How does a small helical protein grip a surface where exposed strands mix aromatic and acidic side chains, bordered by loops and a short helix? It must cover greasy patches without stranding charges. The target is a methylated-DNA–protein-cysteine methyltransferase from the Terrabacteria group, possibly a single domain, and the binder has 66 residues. All structures and binding outcomes here are computed, not measured.

Target: MIYATSYSSSLGELFLASDGHCLTELDFAVGTHTKSHGATAKKRAEAHYDAVGLRDLDIFAHTANWLDQYFRGERPQDAPPLAPKGSDFQLAVWRLLRKIPYGETTTYGQLAKDYCAETGRATMSAQAVGGAVGRNPISIIVPCHRVVGSDGSLTGYASGVEHKVGLLRLEGLDVDEQELRLSRPSAS

Starting binder: DEYNRQKAKTLEVLFKYLIRKGASPEEIEEVFPKYYEVVSKIKDPEARERFPSDMEELRAEYEARQ

The two are predicted to dock like this:
Amino acid sequence: MIYATSYSSSLGELFLASDGHCLTELDFAVGTHTKSHGATAKKRAEAHYDAVGLRDLDIFAHTANWLDQYFRGERPQDAPPLAPKGSDFQLAVWRLLRKIPYGETTTYGQLAKDYCAETGRATMSAQAVGGAVGRNPISIIVPCHRVVGSDGSLTGYASGVEHKVGLLRLEGLDVDEQELRLSRPSAS
Amino acid sequence: DEYNRQKAKTLEVLFKYLIRKGASPEEIEEVFPKYYEVVSKIKDPEARERFPSDMEELRAEYEARQ
């Protein structure tokens, strides 16, 4: 059984899904068209979402409290338990994403190096890592928005680059909207 | 009545989400019977009329993009 609820944020409506114990999806409901990911693929449609109120399940209430802190401009504490579905490669990349501190960024190249350091592989392409980053099913809490190009360019975001701009700004980063690039990430 | 309003809102959000994710028309359209069943349980007459009107606007926009 997959439960679903929604959360209204200052950047738009969020869709939340859970197996009843762990959060499995968190994503903006509206934005730039994107490719399907496994959690919402044709096979998942047969499981049917059971729509509930935001505070009807402990997992959703927990997630809402975390989101409330985040959208107030605070560094949230006590993240809800997560259970994203993905390949072993994707899961490893998403675990690395969770290590990127609030208000900081990394690059796709650095993330590929981090993957190699963690797994013992000799090499990993930034492009392959970027694919996994873009398929993150749990936006915001797994902070794929904190990954940028080597020149600071935002490059893109699954739900639309405007959401990436908003999330980075909420975390205190200076973003040039016309160039879609970080202006001065350490200017404080 | 708030329970059913929250469920109706969630189903509107699910509709939008499935469209963004490129779900098949069959999957997207399965939302409608669930939505109207939930709305039929809303006791406030203004809310019971407003929700179907909002969903019909969303459907029209979706169909126009096809």

Each step makes replacements in the incumbent, the best binder so far.

## Step 1

How do T10A, E27Q and R59Y look for binding?

Prediction: Poor; binding deteriorates. In the binder's first helix, A10 still touches target T5 but loses threonine's hydrogen bond to target S6 and its packing against A4 and A51. Binder Q27, in the second helix, bonds to the target's A47 backbone, while Y59 makes no lasting contact. The starting design stays.

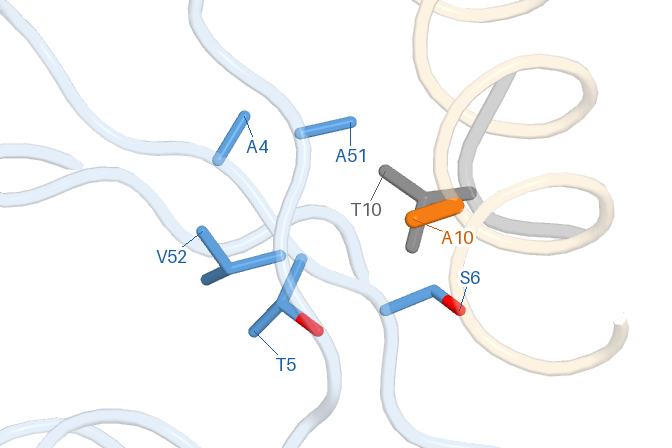
T10A near target T5, S6 and A51, with the old side chain gray, the new orange and target residues blue. The close-ups each come from a single predicted structure, whose polar contacts are dashed; some don't hold up in repeat predictions, and the text doesn't count them.

## Step 2

Are Y3F, K16R, K21R and E27K neutral for binding?

Prediction: No, they're detrimental. Binder F3 only grazes target D56, and R16 keeps its contact with target V30. Position 21 loses its salt bridge to target D27 and sits near the positive R44, plausibly outweighing binder K27's new hydrogen bond to target H48.

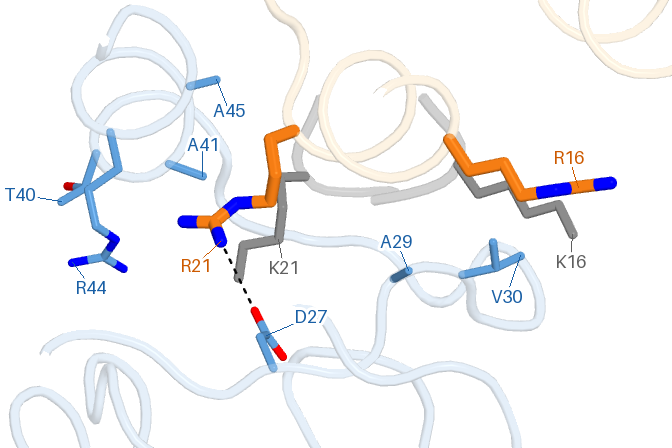
K21R and K16R near target D27, V30 and R44.

## Step 3

Please excuse the basic question, but what do T10A, L14M, E27Q and R65S do to affinity?

Prediction: They raise it, and this becomes the incumbent. T10A and E27Q also appeared in step 1, so the difference lies in L14M, R65S or leaving out R59Y. Binder S65 makes no stable contact. Flexible M14 may fit target F15 and Y49 better, although leucine touched both too.

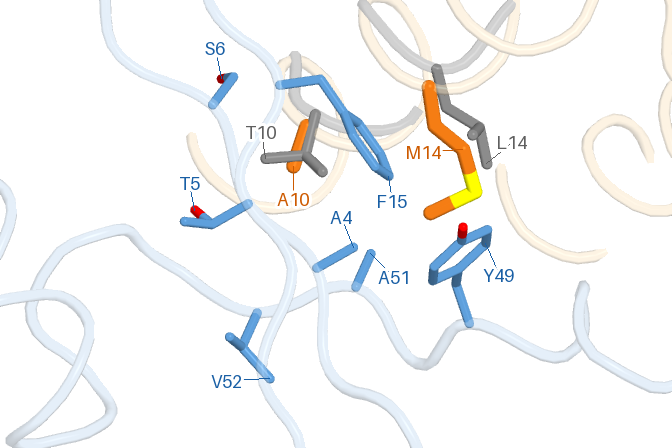
T10A and L14M near target T5, F15 and Y49.

## Step 4

How do K9N, V13M, L18I and K34R look for binding?

Prediction: Very poor; binding deteriorates sharply. Binder N9 trades a salt bridge with target E13 for a hydrogen bond to S6, and binder M13 leaves target F15. Binder I18 and R34 engage target Y49, apparently without compensating.

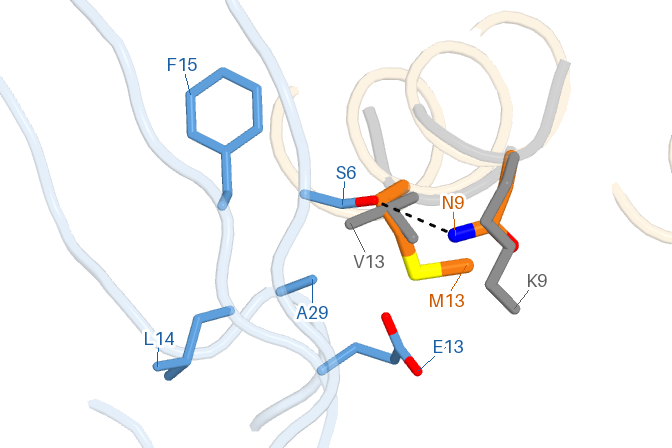
V13M and K9N near target S6, E13 and F15.

## Step 5

Are Y3I, Q6N, A10S and L11F neutral for binding?

Prediction: No, they're harmful. Binder I3 loses target D56, and the shorter N6 scarcely reaches target G53. Binder S10 adds hydrogen bonds to target T5 and V52, and F11 retains target A51, but binder V13 slips off target F15. Lost packing may outweigh the new bonds.

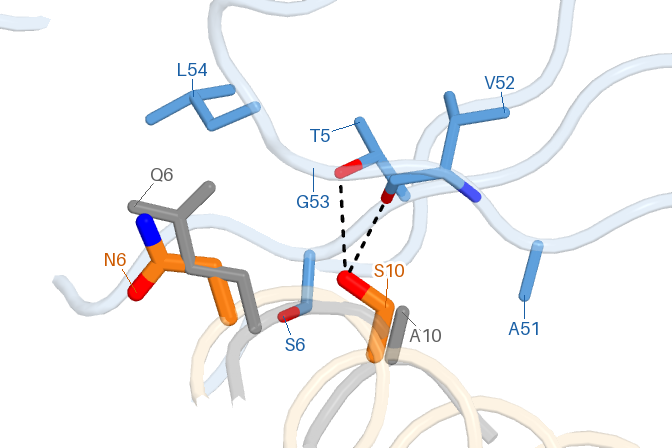
A10S and Q6N near target T5, V52 and G53.

## Step 6

What do Y3R, V39A and E56D do to affinity?

Prediction: They raise it, giving a new incumbent. Binder R3 preserves tyrosine's packing against target D56 and adds a salt bridge. Binder positions 39 and 56 have no lasting target contact, so the charge pair is the likeliest explanation, though it is not tested alone.

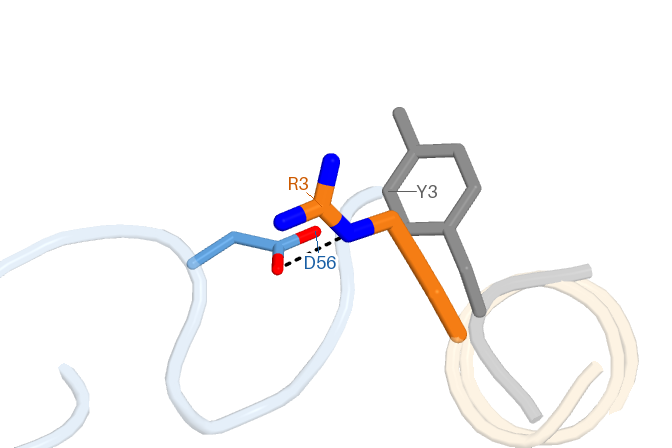
Y3R beside target D56.

## Step 7

How do R3A, I19V, Q27E and Y62W look for binding?

Prediction: Unremarkable, with binding about unchanged, so the incumbent stays. Binder A3 gives up target D56, while binder E27 exchanges its backbone bond to target A47 for a salt bridge with R44. One charge pair may offset the other. Binder V19 and W62 make no persistent contact.

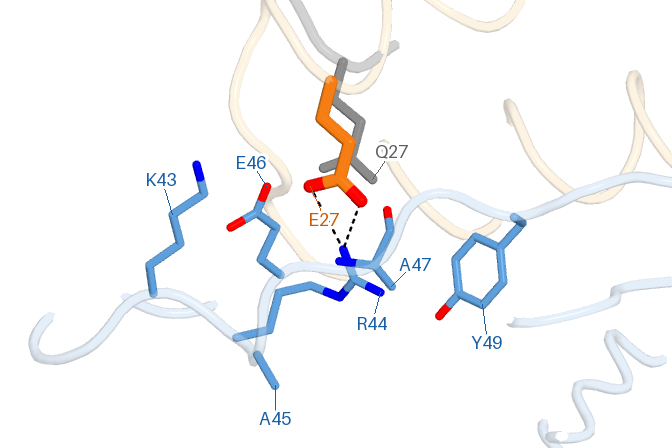
Q27E near target R44 and A47.

## Step 8

Are R3A, M14L, Q27A and R59Y neutral for binding?

Prediction: No, they're strongly detrimental. The bridge to target D56 goes again, and now binder A27 can neither form another nor bond to target A47. Binder L14 keeps target F15 and Y49 but loses A51, which methionine reaches in the incumbent. These losses may add up; binder Y59 again has no stable contact.

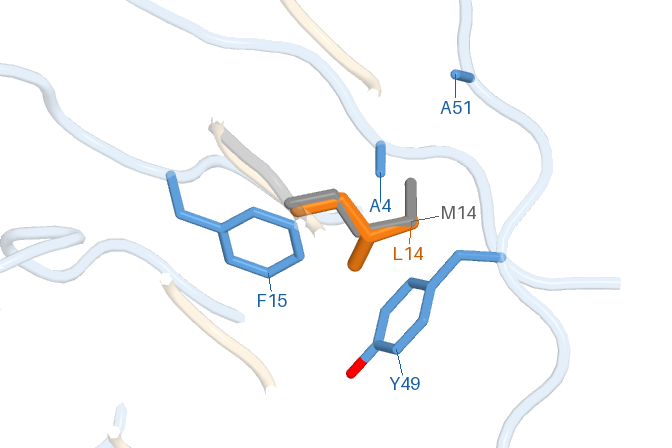
M14L near target F15, Y49 and A51.

## Step 9

What do M14F, Y17F, L18I and E30Y do to affinity?

Prediction: They reduce it greatly. Binder F14 loses target A51. Lacking a hydroxyl, binder F17 cannot hydrogen-bond to target E25, and it also leaves A29. Binder I18 has no lasting contact, and Y30's new hold on target H48 and Y49 seems insufficient.

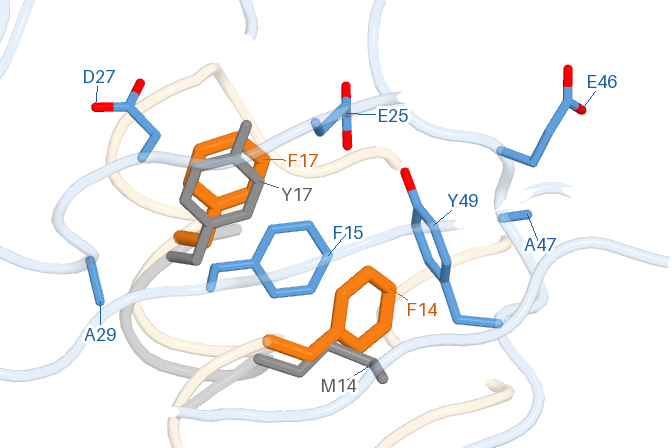
Y17F and M14F near target F15, E25 and Y49.

## Step 10

How do K9H, A10L, Y17H and K21R look for binding?

Prediction: Very poor; binding falls steeply. Binder H9 hydrogen-bonds to target E13 in place of a salt bridge, H17 retains target E25 but loses A29, and R21 switches from target D27 to E25. Binder L10 touches more of the target, yet the binder shifts and its R3, Q6 and K7 lose their packing. Leucine may act as a wedge.

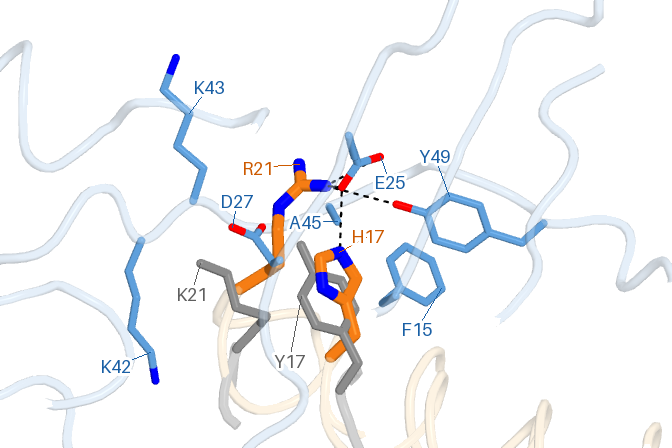
Y17H and K21R near target F15, E25 and D27.

## Step 11

Are R3D, V13L, R20A and K21M neutral for binding?

Prediction: No, they're very damaging. Binder D3 puts a negative charge beside target D56, and L13 loses target S6 and E13. Binder A20 and M21 both forfeit salt bridges to target D27, probably a heavy cost despite methionine's packing against the target helix.

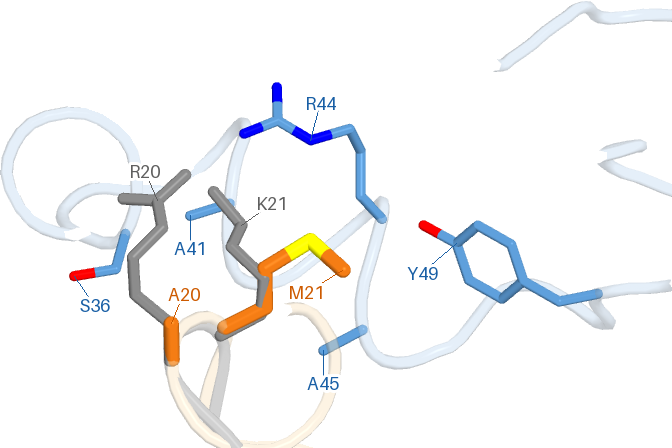
R20A and K21M near target S36, A41 and R44, with the old binder laid onto the new pose.

## Step 12

What do A10L, Y17M and G22F do to affinity?

Prediction: They reduce it sharply. Binder M17 preserves tyrosine's packing but cannot replace its bond to target E25. F22, in a binder loop, meets target K43. With L10, the binder again shifts and loses packing at positions 3, 6 and 7, supporting the wedge interpretation.

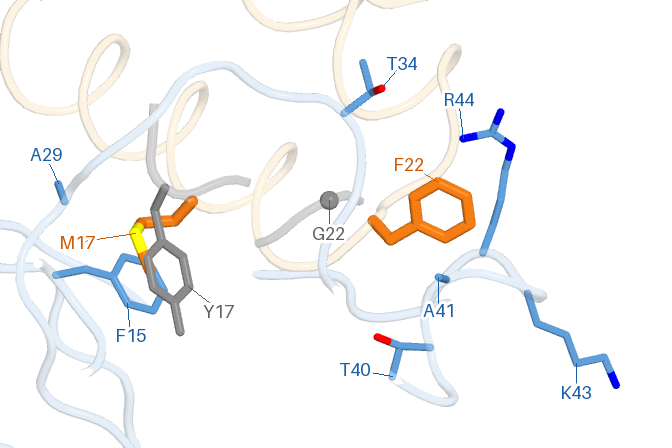
Y17M and G22F near target F15, A29 and K43.

## Step 13

How do R3K, L11I, R20G and Q27R look for binding?

Prediction: Poor; binding weakens. Binder K3 touches target D56 without a salt bridge, I11 retains target A51, and R27 adds packing against target E46 and H48. The likeliest cost is G20, which erases arginine's bridge to target D27, backbone bonds to F28 and A158, and packing against V30 and S159.

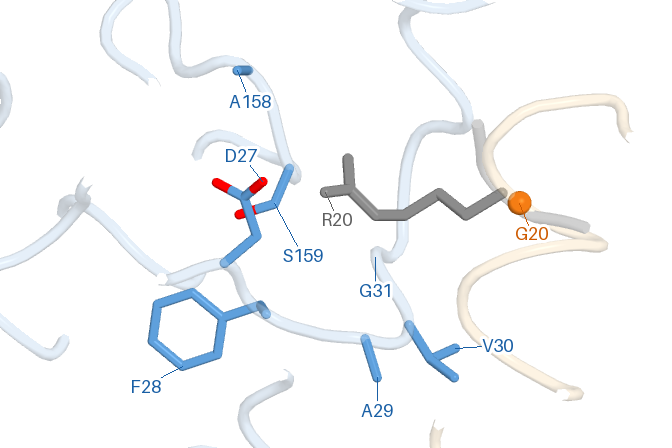
R20G near target D27, F28 and A158.

## Step 14

Are A10S, L11V and E30I neutral for binding?

Prediction: No, they're markedly detrimental. Binder S10 hydrogen-bonds to target T5 and S6, but the shorter V11 hardly reaches target A51, and I30 has no stable contact. Binder R3 and Q6 also lose packing, suggesting that the first helix sits less snugly.

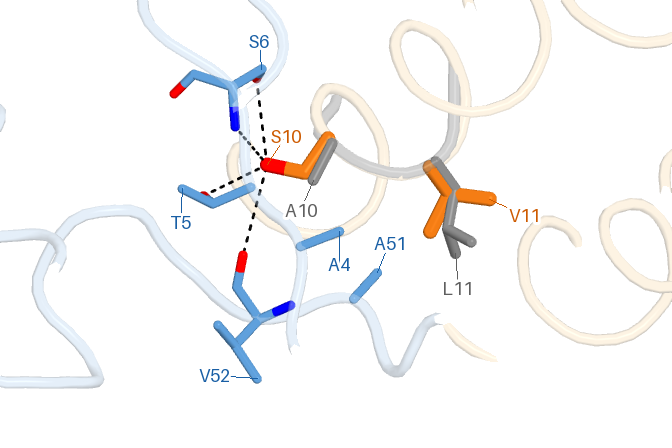
A10S and L11V near target T5, S6 and A51.

## Step 15

What do R3Q, A10M, M14V and L18Y do to affinity?

Prediction: They reduce it substantially. Binder Q3 loses target D56, and V14 keeps only target F15, although Y18 picks up Y49. Binder M10 broadens its contacts while Q6 and K7 lose packing and K9 its salt bridge, again hinting at crowding.

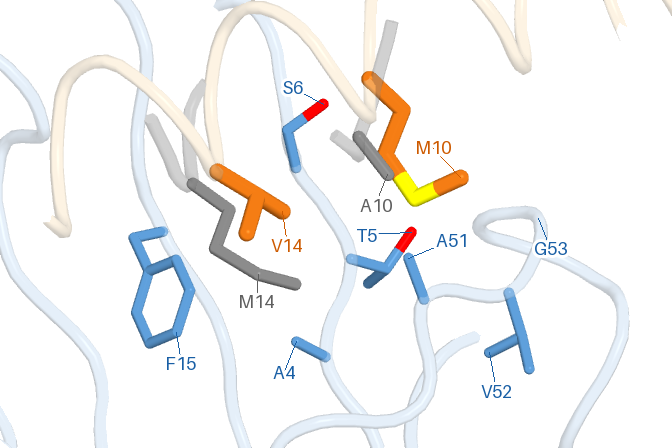
A10M and M14V near target T5, F15 and A51.

## Step 16

How do L11A, L18I and E30D look for binding?

Prediction: Very poor; binding drops considerably. Binder I18 gains packing against target Y49, and D30 bonds to target H48. However, A11 only brushes target A51, and binder R3, Q6 and V13 lose packing. Leucine at 11 may help seat the helix.

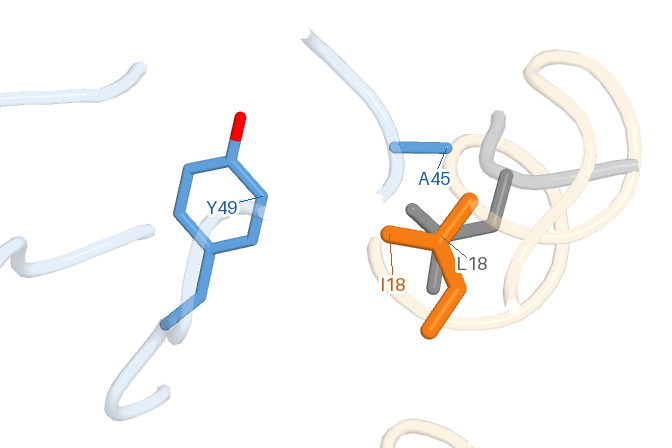
L18I near target A45 and Y49.

## Step 17

Are K9D, R20M and K21E neutral for binding?

Prediction: No, they're severely detrimental. Binder D9 loses the bridge to target E13, and M20 abandons arginine's network for target H33. Binder E21 pairs with target R44 but faces the negative D27. Removing positive charge from this acidic surface probably explains the decline.

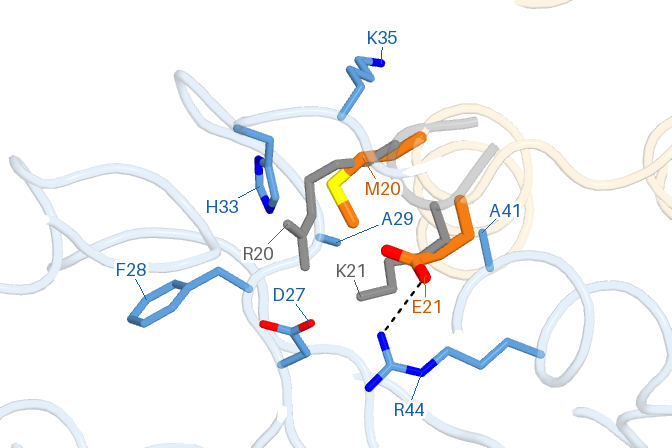
R20M and K21E near target D27, H33 and R44.

## What does this target want?

The best design comes from step 6 and is predicted to bind better than the start, with a confidently modelled interface. It carries Y3R, T10A, L14M, E27Q, V39A, E56D and R65S.

Final binder: DERNRQKAKALEVMFKYLIRKGASPEQIEEVFPKYYEVASKIKDPEARERFPSDMDELRAEYEASQ

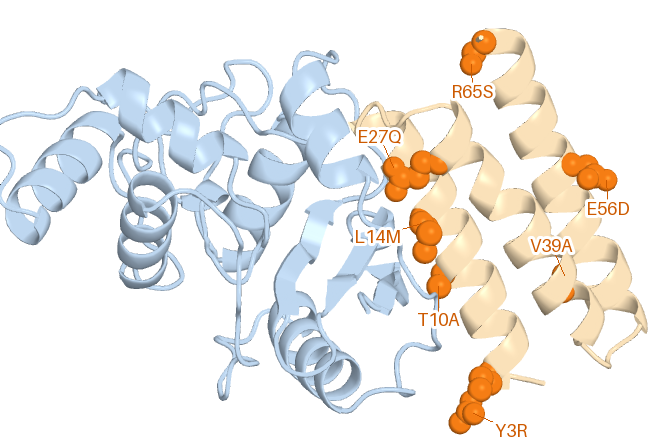
The final complex, with the target pale blue, the binder pale orange and side chains differing from the start as orange spheres.

The binder's first helix carries most of the interface. Because replacements come in groups, individual preferences remain inferences.

The predictions favor positive binder residues opposite target acids: K9 at E13, R20 and K21 at D27, and R3 at D56. Binder R20 also bonds to the target backbone, while R3 appears dispensable when binder E27 pairs with target R44. Otherwise, binder Q27 supplies a bond to target A47.

In the middle, they favor hydrophobic binder residues: L11 against target A51, V13 against F15, and M14 spanning F15, Y49 and A51. Binder Y17 supplies both a ring for target F15 and a hydroxyl for E25. Small A10 may let binder Q6 and K7 settle against the target loop around V52 and G53.

They disfavor bulk at binder position 10, shorter side chains at 11, acids facing target acids, and losing the arginine at 20 or the tyrosine at 17. Added contacts repeatedly accompany weaker predicted binding when established ones are lost.